The target was a nucleotidyltransferase domain protein from Archaea: MFVVAVAYVKTIAQFKDRLVKEFEDWIESIVLYGSVAKNKTHRNSDIDILLVTRDNDKRLYDKISKIRTKIDLENNTLTSLVHMSSEELERYIKLGSPFVKSVAEEGVILYDSGIFKKFRESLVIKG

The starting binder was a nanobody, numbered sequentially along its chain: QVQLVESGGGLVQAGGSLRLSCAASGSNFILYLMGWYRQAPGKQREVVATSLLPGFIDYADSVKGRFTISRDNDKNTVDLQMNNLKPEDTADYYCRARDYSDAEREYDYWGQGTQVTVSS

Backbone model:
């Protein structure tokens, strides 16, 4: 019974593909988290994505937000996008953010320059 | 373009085990619908197991409890562990990947297959 999962994967795959193709130099990491990442989806579950970027360029973020909305409309999905810069990610890691820790432990990395993998590895090491 | 290469087929006695592996090229592996299919002589190709994202796994009734599909997203591989093999599992086994990333086309990729023979 994959009908619901296929709809979510269409949105996720199309969104990731567009972002990497058009914004690769700006994007550091794209991570799927929440119920879809944990195979706990219900009808009307959100697709939860953490987007980590080099900086907080609002113009580039607005373009990405429009892409999200278009793909969601086409596939009848709802994507919740949480955005932070790599500097903000590093700060939240140092502060011990429960959210960032949860995403690192349970999330599915869709694209990464290396920054998120390094963080995930530091959690596993100890231990 | 995605290329799929199967390995691990061979001859095994009934009750034995084999592990098939499929190596995939391509940057979107984690989002592919991956599957193992099989075709016995004179029969239509049938689904054996599929995997989509962590935890979305499905099996044909005839293999439930005996076969396990798993994927390694770091190595871009999908494996099929086949335990308690029976003569009726004799078939050519094929790896399949379906890529949903293009809004207008769904791309479907097949490996060339690996043969499994289960002797009584």
């Amino acid at each position: 019974m994959f009908v619901v999962a296929v709809a979510y994967v269409k949105t996720i795959a199309q969104f990731k593909d567009r972002l990497v193709k058009e914004f690769e130099d700006w994007i550091e990491s794209i991570v799927l988290y929440g119920s879809v990442a944990k195979n706990k989806t219900h009808r009307n579950s959100d697709i939860d994505i953490l987007l980590v970027t080099r900086d907080n360029d609002k113009r580039l973020y607005d373009k990405i937000s429009k892409i999200r909305t278009k793909i969601d409309l086409e596939n009848n999905t709802l994507t919740s996008l949480v955005h932070m810069s790599s500097e903000e990610l590093e700060r939240y890691i140092k502060l011990g953010s429960p959210f960032v820790k949860s995403v690192a432990e349970e999330g599915v990395i869709l694209y990464d320059s290396g920054i998120f993998k390094k963080f995930r590895e530091s959690l596993v090491i100890k231990g | 373009q995605v290329q799929l290469v199967e390995s691990g087929g061979g001859l095994v006695q009934a009750g034995g085990s084999l592990r098939l592996s499929c190596a995939a090229s391509g940057s979107n592996f984690i989002l592919y619908l991956m599957g193992w299919y099989r075709q016995a002589p004179g029969k239509q190709r049938e689904v054996v197991a599929t995997s989509l994202l962590p935890g979305f796994i499905d099996y044909a009734d005839s293999v439930k409890g005996r076969f396990t599909i798993s994927r390694d997203n770091d190595k871009n591989t999908v494996d099929l562990q086949m335990n308690n093999l029976k003569p009726e599992d004799t078939a050519d086994y094929y790896c399949r990947a379906r890529d949903y990333s293009d809004a207008e086309r769904e791309y479907d990729y097949w490996g060339q297959g690996t043969q499994v023979t289960v002797s009584s």

All structures and binding changes were predicted computationally rather than measured.

## Candidate 1

The binder received leucine in place of Phe56 (CDR2) and serine in place of Tyr100 (CDR3). Phe56 had rested against target Phe2, Ala5 and Asn39, and Tyr100 against target Val6 and Lys10. Predicted affinity decreased sharply relative to the starting design, which remained the current lead. No reliable binding arrangement emerged, possibly because smaller side chains could not cover the target helix as the rings had.

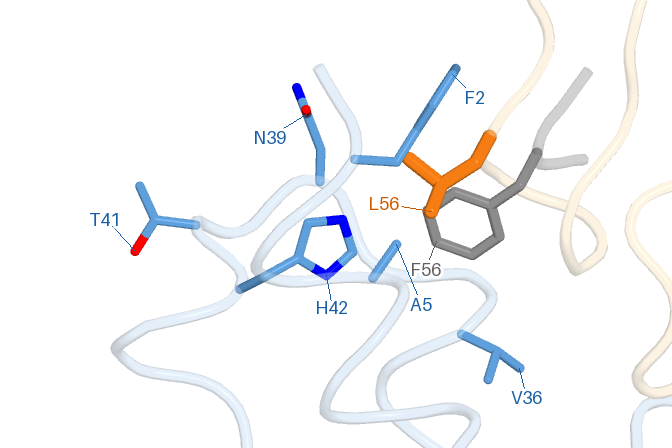
Leucine (orange) in place of binder Phe56 (gray), with target residues including Phe2, Ala5 and Asn39 (blue). Here and below, any dashes link polar atoms that lie close in one sampled model; some don't hold up in repeat predictions, and the text doesn't count them.

## Candidate 2

CDR1 carried glutamate in place of Asn28, which had hydrogen-bonded to target Lys16, and tyrosine in place of Leu31, which had nestled against target Ile12, Ala13 and Leu110. Under these mutations, modelled binding was far worse. The binder could not be placed with confidence; tyrosine may have fitted the aliphatic patch poorly.

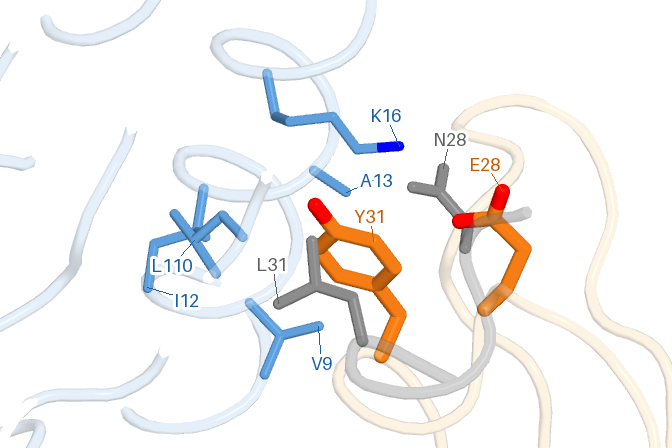
Tyrosine in place of Leu31 and glutamate in place of Asn28, with target Ile12, Ala13, Lys16 and Leu110.

## Candidate 3

This candidate had leucine in place of Ile30, a CDR1 contact for target Val108, and valine in place of Tyr100, which had covered target Val6 and Lys10. The pair was predicted to destabilize the complex greatly. Its geometry was uncertain, but losing the aromatic ring was again a plausible contributor.

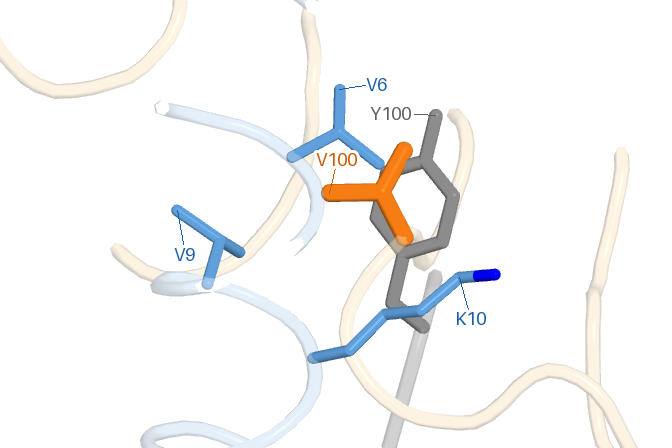
Valine in place of Tyr100, overlaid on the earlier pose, with target Val6, Val9 and Lys10.

## Candidate 4

The mutations were glycine in place of Leu31, which had contacted target Ile12, Ala13 and Leu110, and proline in place of Gly55 (CDR2), whose backbone had hydrogen-bonded to target Asn39. Computed affinity fell far below that of the current lead, and no dependable pose was found. Either the lost hydrophobic side chain or proline's restricted backbone could have been responsible.

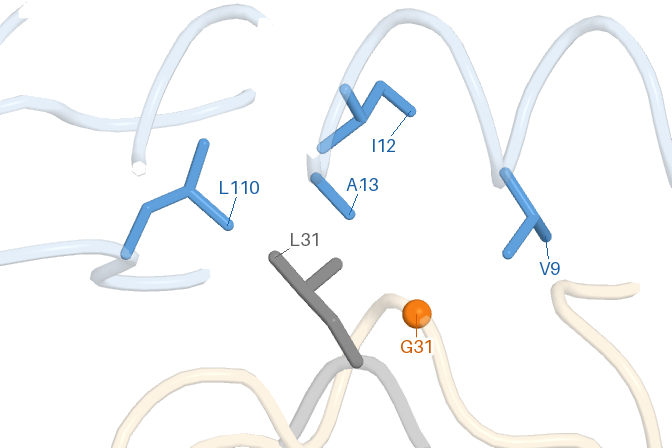
Glycine in place of Leu31, with target Val9, Ile12, Ala13 and Leu110.

## Candidate 5

The binder carried glutamine in place of Tyr32 (CDR1), which had lacked a persistent target contact, and histidine in place of Ser101 (CDR3), which had touched target Ala13. With these mutations, predicted binding was better, and both were carried forward. Gln32 still had no consistent partner, while His101 kept target Ala13 and reached Asp17. The larger, polar ring may have suited that acidic neighbour, although neither mutation was tested alone.

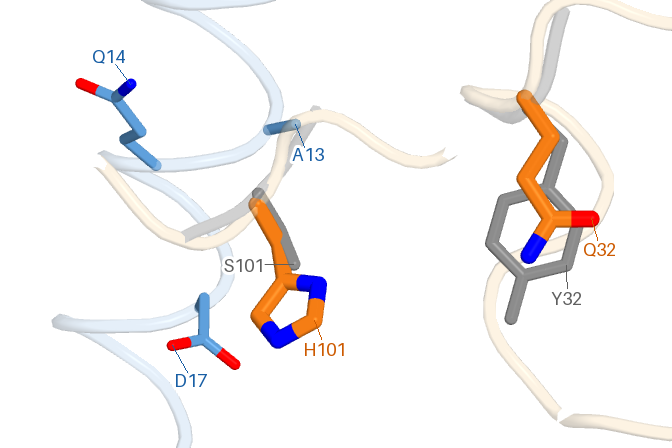
Histidine in place of Ser101 and glutamine in place of Tyr32, with target Ala13, Gln14 and Asp17.

## Candidate 6

CDR2 received aspartate in place of Thr50 and leucine in place of Ile57; both original residues had only grazed target Phe2. The computed outcome was a less stable complex than the current lead's. Leu57 remained peripheral, whereas Asp50 pressed against Phe2. Holding a carboxylate against a nonpolar ring may have cost favorable interactions with water.

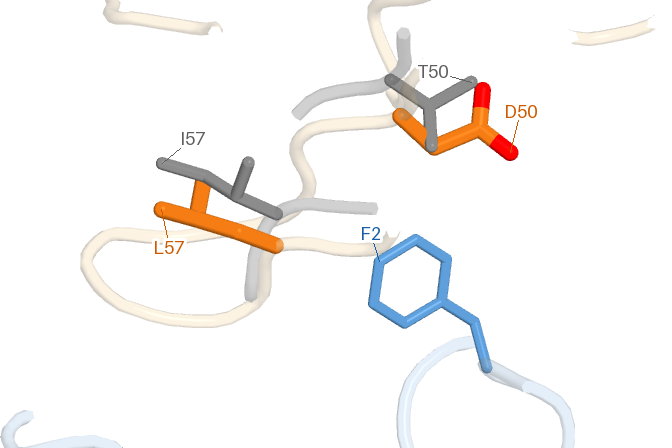
Aspartate in place of Thr50 and leucine in place of Ile57, with target Phe2.

## Candidate 7

This candidate combined valine in place of Leu33 (CDR1), which had leaned on target Phe2, with serine in place of Asp102 (CDR3), which had brushed target Gln14. Predicted affinity decreased greatly relative to the current lead. The new contacts could not be established, though valine may have been too short to reach Phe2.

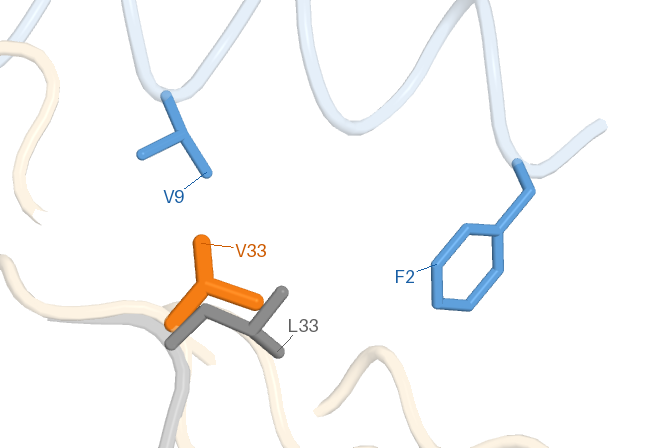
Valine in place of Leu33, with target Phe2 and Val9.

## Candidate 8

CDR3 carried glutamine in place of Asp102 and serine in place of Ala103, both formerly in marginal contact with target Gln14. Under this pair, modelled binding was much worse, with no trustworthy arrangement of the chains. The faint original contacts did not explain so large a loss.

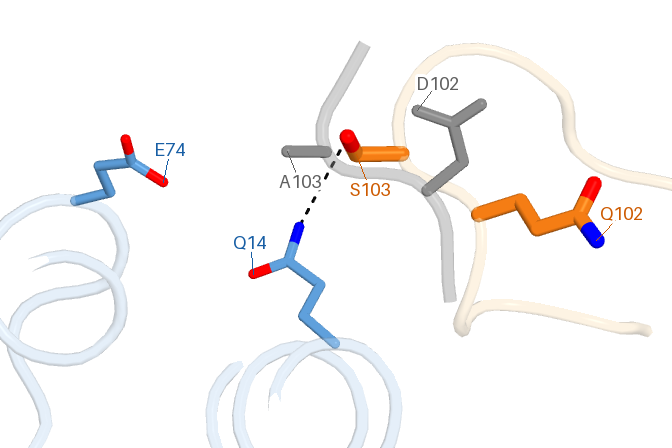
Glutamine in place of Asp102 and serine in place of Ala103, with target Gln14 and Glu74.

## Candidate 9

CDR1 received leucine in place of Ile30, which had met target Val108, and isoleucine in place of Leu31, which had met target Ile12, Ala13 and Leu110. The exchange was predicted to destabilize the complex severely and left the pose unresolved. Because size and hydrophobicity were preserved, side-chain branching probably mattered at one or both positions.

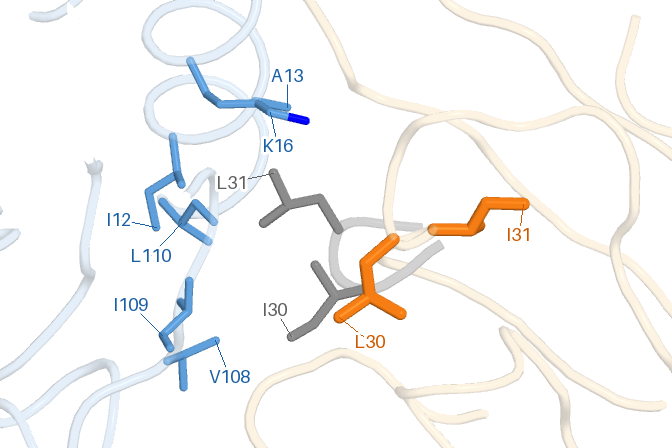
Isoleucine in place of Leu31 and leucine in place of Ile30, overlaid on the earlier pose, with target Ile12, Ala13, Val108 and Leu110.

## Candidate 10

The mutations were threonine in place of Asp58 (CDR2), which had lain against target Phe2, and valine in place of Ala103, which had skimmed target Gln14. Expected affinity decreased relative to the current lead. Thr58 retained Phe2 and Val103 engaged Gln14 more fully, but binder Pro54 lost target Val108 and binder Phe56 lost target Asn39. The added contact may have come at the expense of fit elsewhere.

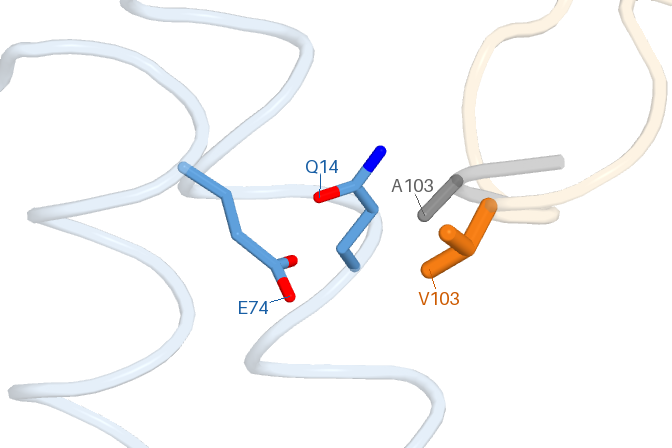
Valine in place of Ala103, with target Gln14 and Glu74.

## Candidate 11

The binder had lysine in place of Leu53, a CDR2 contact for target Val9, and glutamine in place of Asp102, which had lightly touched target Gln14. With these mutations, computed binding was far worse, and the binder's position was uncertain. A charge beside Val9 may have been unfavorable, but Gln102 had also accompanied the large loss in candidate 8.

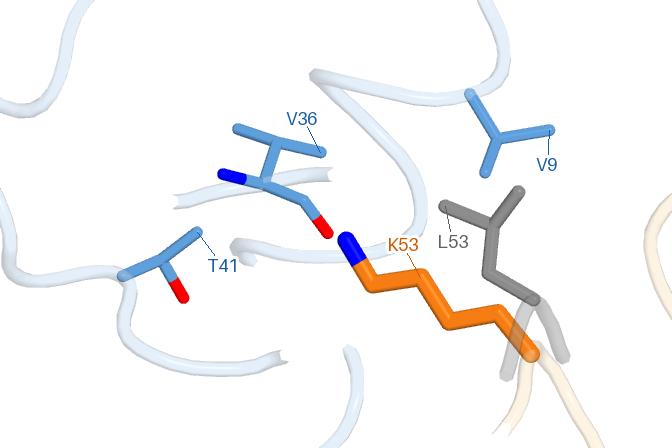
Lysine in place of Leu53, overlaid on the earlier pose, with target Val9, Val36 and Thr41.

## Candidate 12

This candidate had tryptophan in place of Leu52 (CDR2), which had sat against target Ala5, Val6 and Val9, and histidine in place of Asp102, at the fringe of target Gln14. The predicted outcome was a strongly destabilized complex. Trp52 contacted target Val4, Val9 and Ile12, while His102 stayed marginal. Binder Phe56 gained target Val4, and target Val9 gained binder Tyr100 but lost binder Leu53. The bulky indole may have forced a poorer fit along the helix.

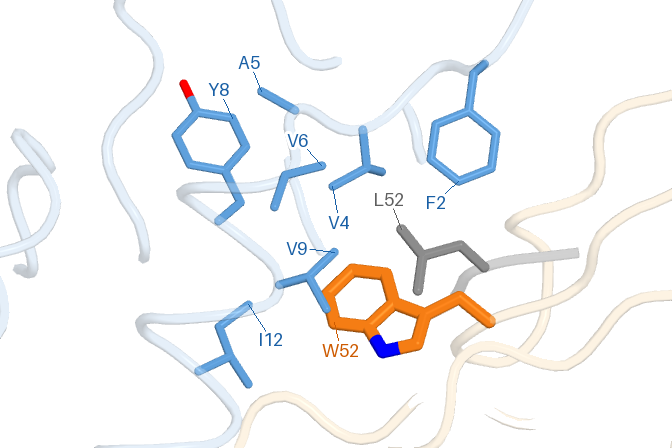
Tryptophan in place of Leu52, with target Val4, Ala5, Val6, Val9 and Ile12.

## Candidate 13

CDR2 carried glycine in place of Pro54, which had contacted target Val108, and lysine in place of Asp58, which had contacted target Phe2. Predicted affinity increased relative to the current lead, and both mutations were carried forward. Gly54 formed a backbone hydrogen bond to target Thr41 and Lys58 kept Phe2, although binder Leu53 lost target Val9 and binder Phe56 lost target Asn39. Glycine's flexibility may have allowed the new bond, and lysine's hydrocarbon stem may have suited the ring; their contributions were not separated.

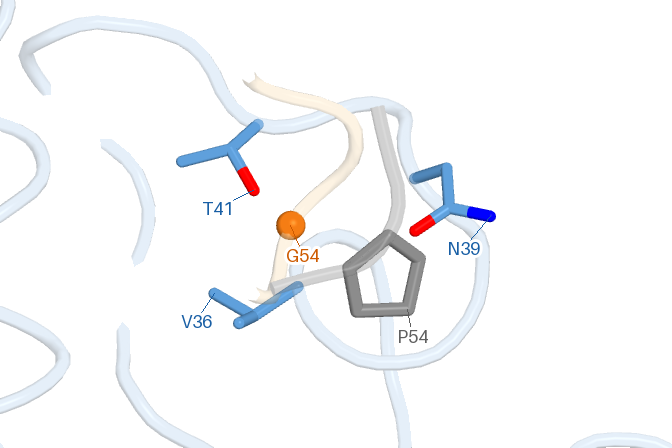
Glycine in place of Pro54, with the old binder overlaid on the new pose beside target Val36, Asn39 and Thr41.

## Candidate 14

The binder received aspartate in place of Leu52, which had covered target Ala5, Val6 and Val9, and histidine in place of Ala103, which had grazed target Gln14. Under these mutations, predicted binding was far worse. The binder adopted a different pose, with Asp52 just reaching target Lys63 and His103 just reaching target Lys21. The hydrophobic helix face probably could not accommodate a carboxylate.

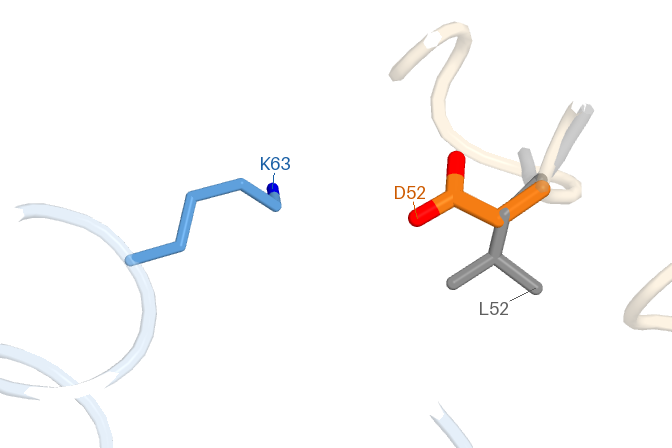
Aspartate in place of Leu52, with the old binder overlaid on the new pose beside target Lys63.

## Candidate 15

The mutations were tyrosine in place of Gly55, whose backbone had bonded to target Asn39, and tryptophan in place of Tyr100, which had rested on target Val6 and Lys10. Together they were predicted to destabilize the complex greatly. No convincing pose emerged; either larger side chain may have disturbed a close fit.

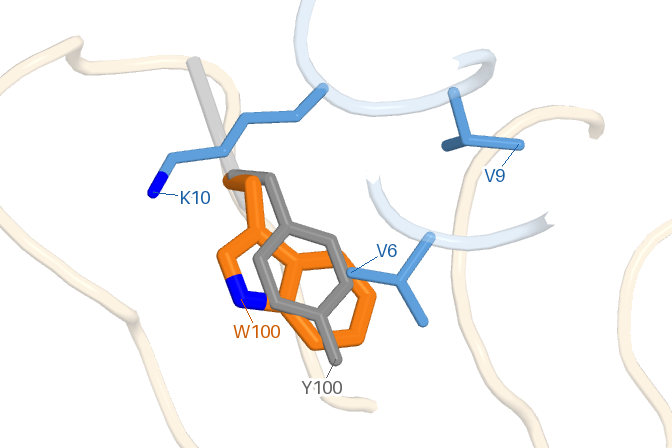
Tryptophan in place of Tyr100, with target Val6, Val9 and Lys10.

## Candidate 16

CDR2 had tyrosine in place of both Leu52, which had contacted target Ala5, Val6 and Val9, and Lys58, which had contacted target Phe2. Computed affinity decreased steeply relative to the current lead, and the interface could not be modelled reliably. As with tryptophan and aspartate, the result suggested that position 52 preferred a moderately sized, nonpolar residue.

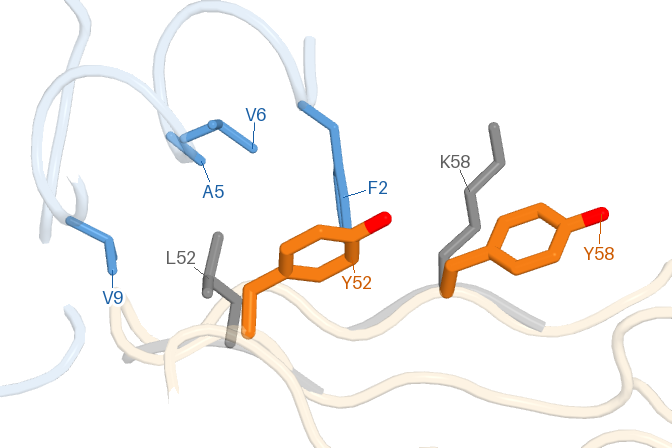
Tyrosine in place of Leu52 and Lys58, overlaid on the earlier pose, with target Phe2, Ala5, Val6 and Val9.

## Final design and target preferences

Candidate 13 was the best overall, carrying Gln32, Gly54, Lys58 and His101. Its predicted binding was far better than the starting design's, with moderate confidence in the interface.

Its sequence was: QVQLVESGGGLVQAGGSLRLSCAASGSNFILQLMGWYRQAPGKQREVVATSLLGGFIKYADSVKGRFTISRDNDKNTVDLQMNNLKPEDTADYYCRARDYHDAEREYDYWGQGTQVTVSS

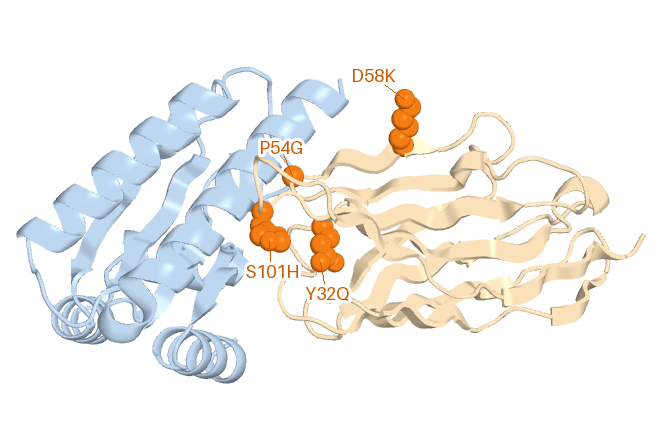
The final complex, with the target pale blue, the binder pale orange and side chains differing from the start as orange spheres.

The predictions favored closely fitted hydrophobic coverage of the target's N-terminal helix and neighbouring strands. Binder Leu33 and Phe56 met target Phe2, binder Leu52 covered target Ala5, Val6 and Val9, and binder Tyr100 lay on target Val6 and Lys10. Binder Leu31 bridged target Ile12, Ala13 and Leu110, while binder Ile30 and Leu53 contacted target Val108 and Leu32, respectively.

Around this core, the favored design used binder Gly54 and Gly55 for backbone hydrogen bonds to target Thr41 and Asn39. It also placed polar Asn28 and His101 beside target Lys16 and Asp17, and the long Lys58 against target Phe2.

Because mutations came in pairs, individual preferences remained inferences. The predictions favored keeping the aliphatic shapes at binder positions 30, 31 and 33, glycine at 55, the original rings at 56 and 100, and Asp102 despite its slight contact. They argued against charges at 50, 52 or 53 and against bulky aromatics at 31 or 52.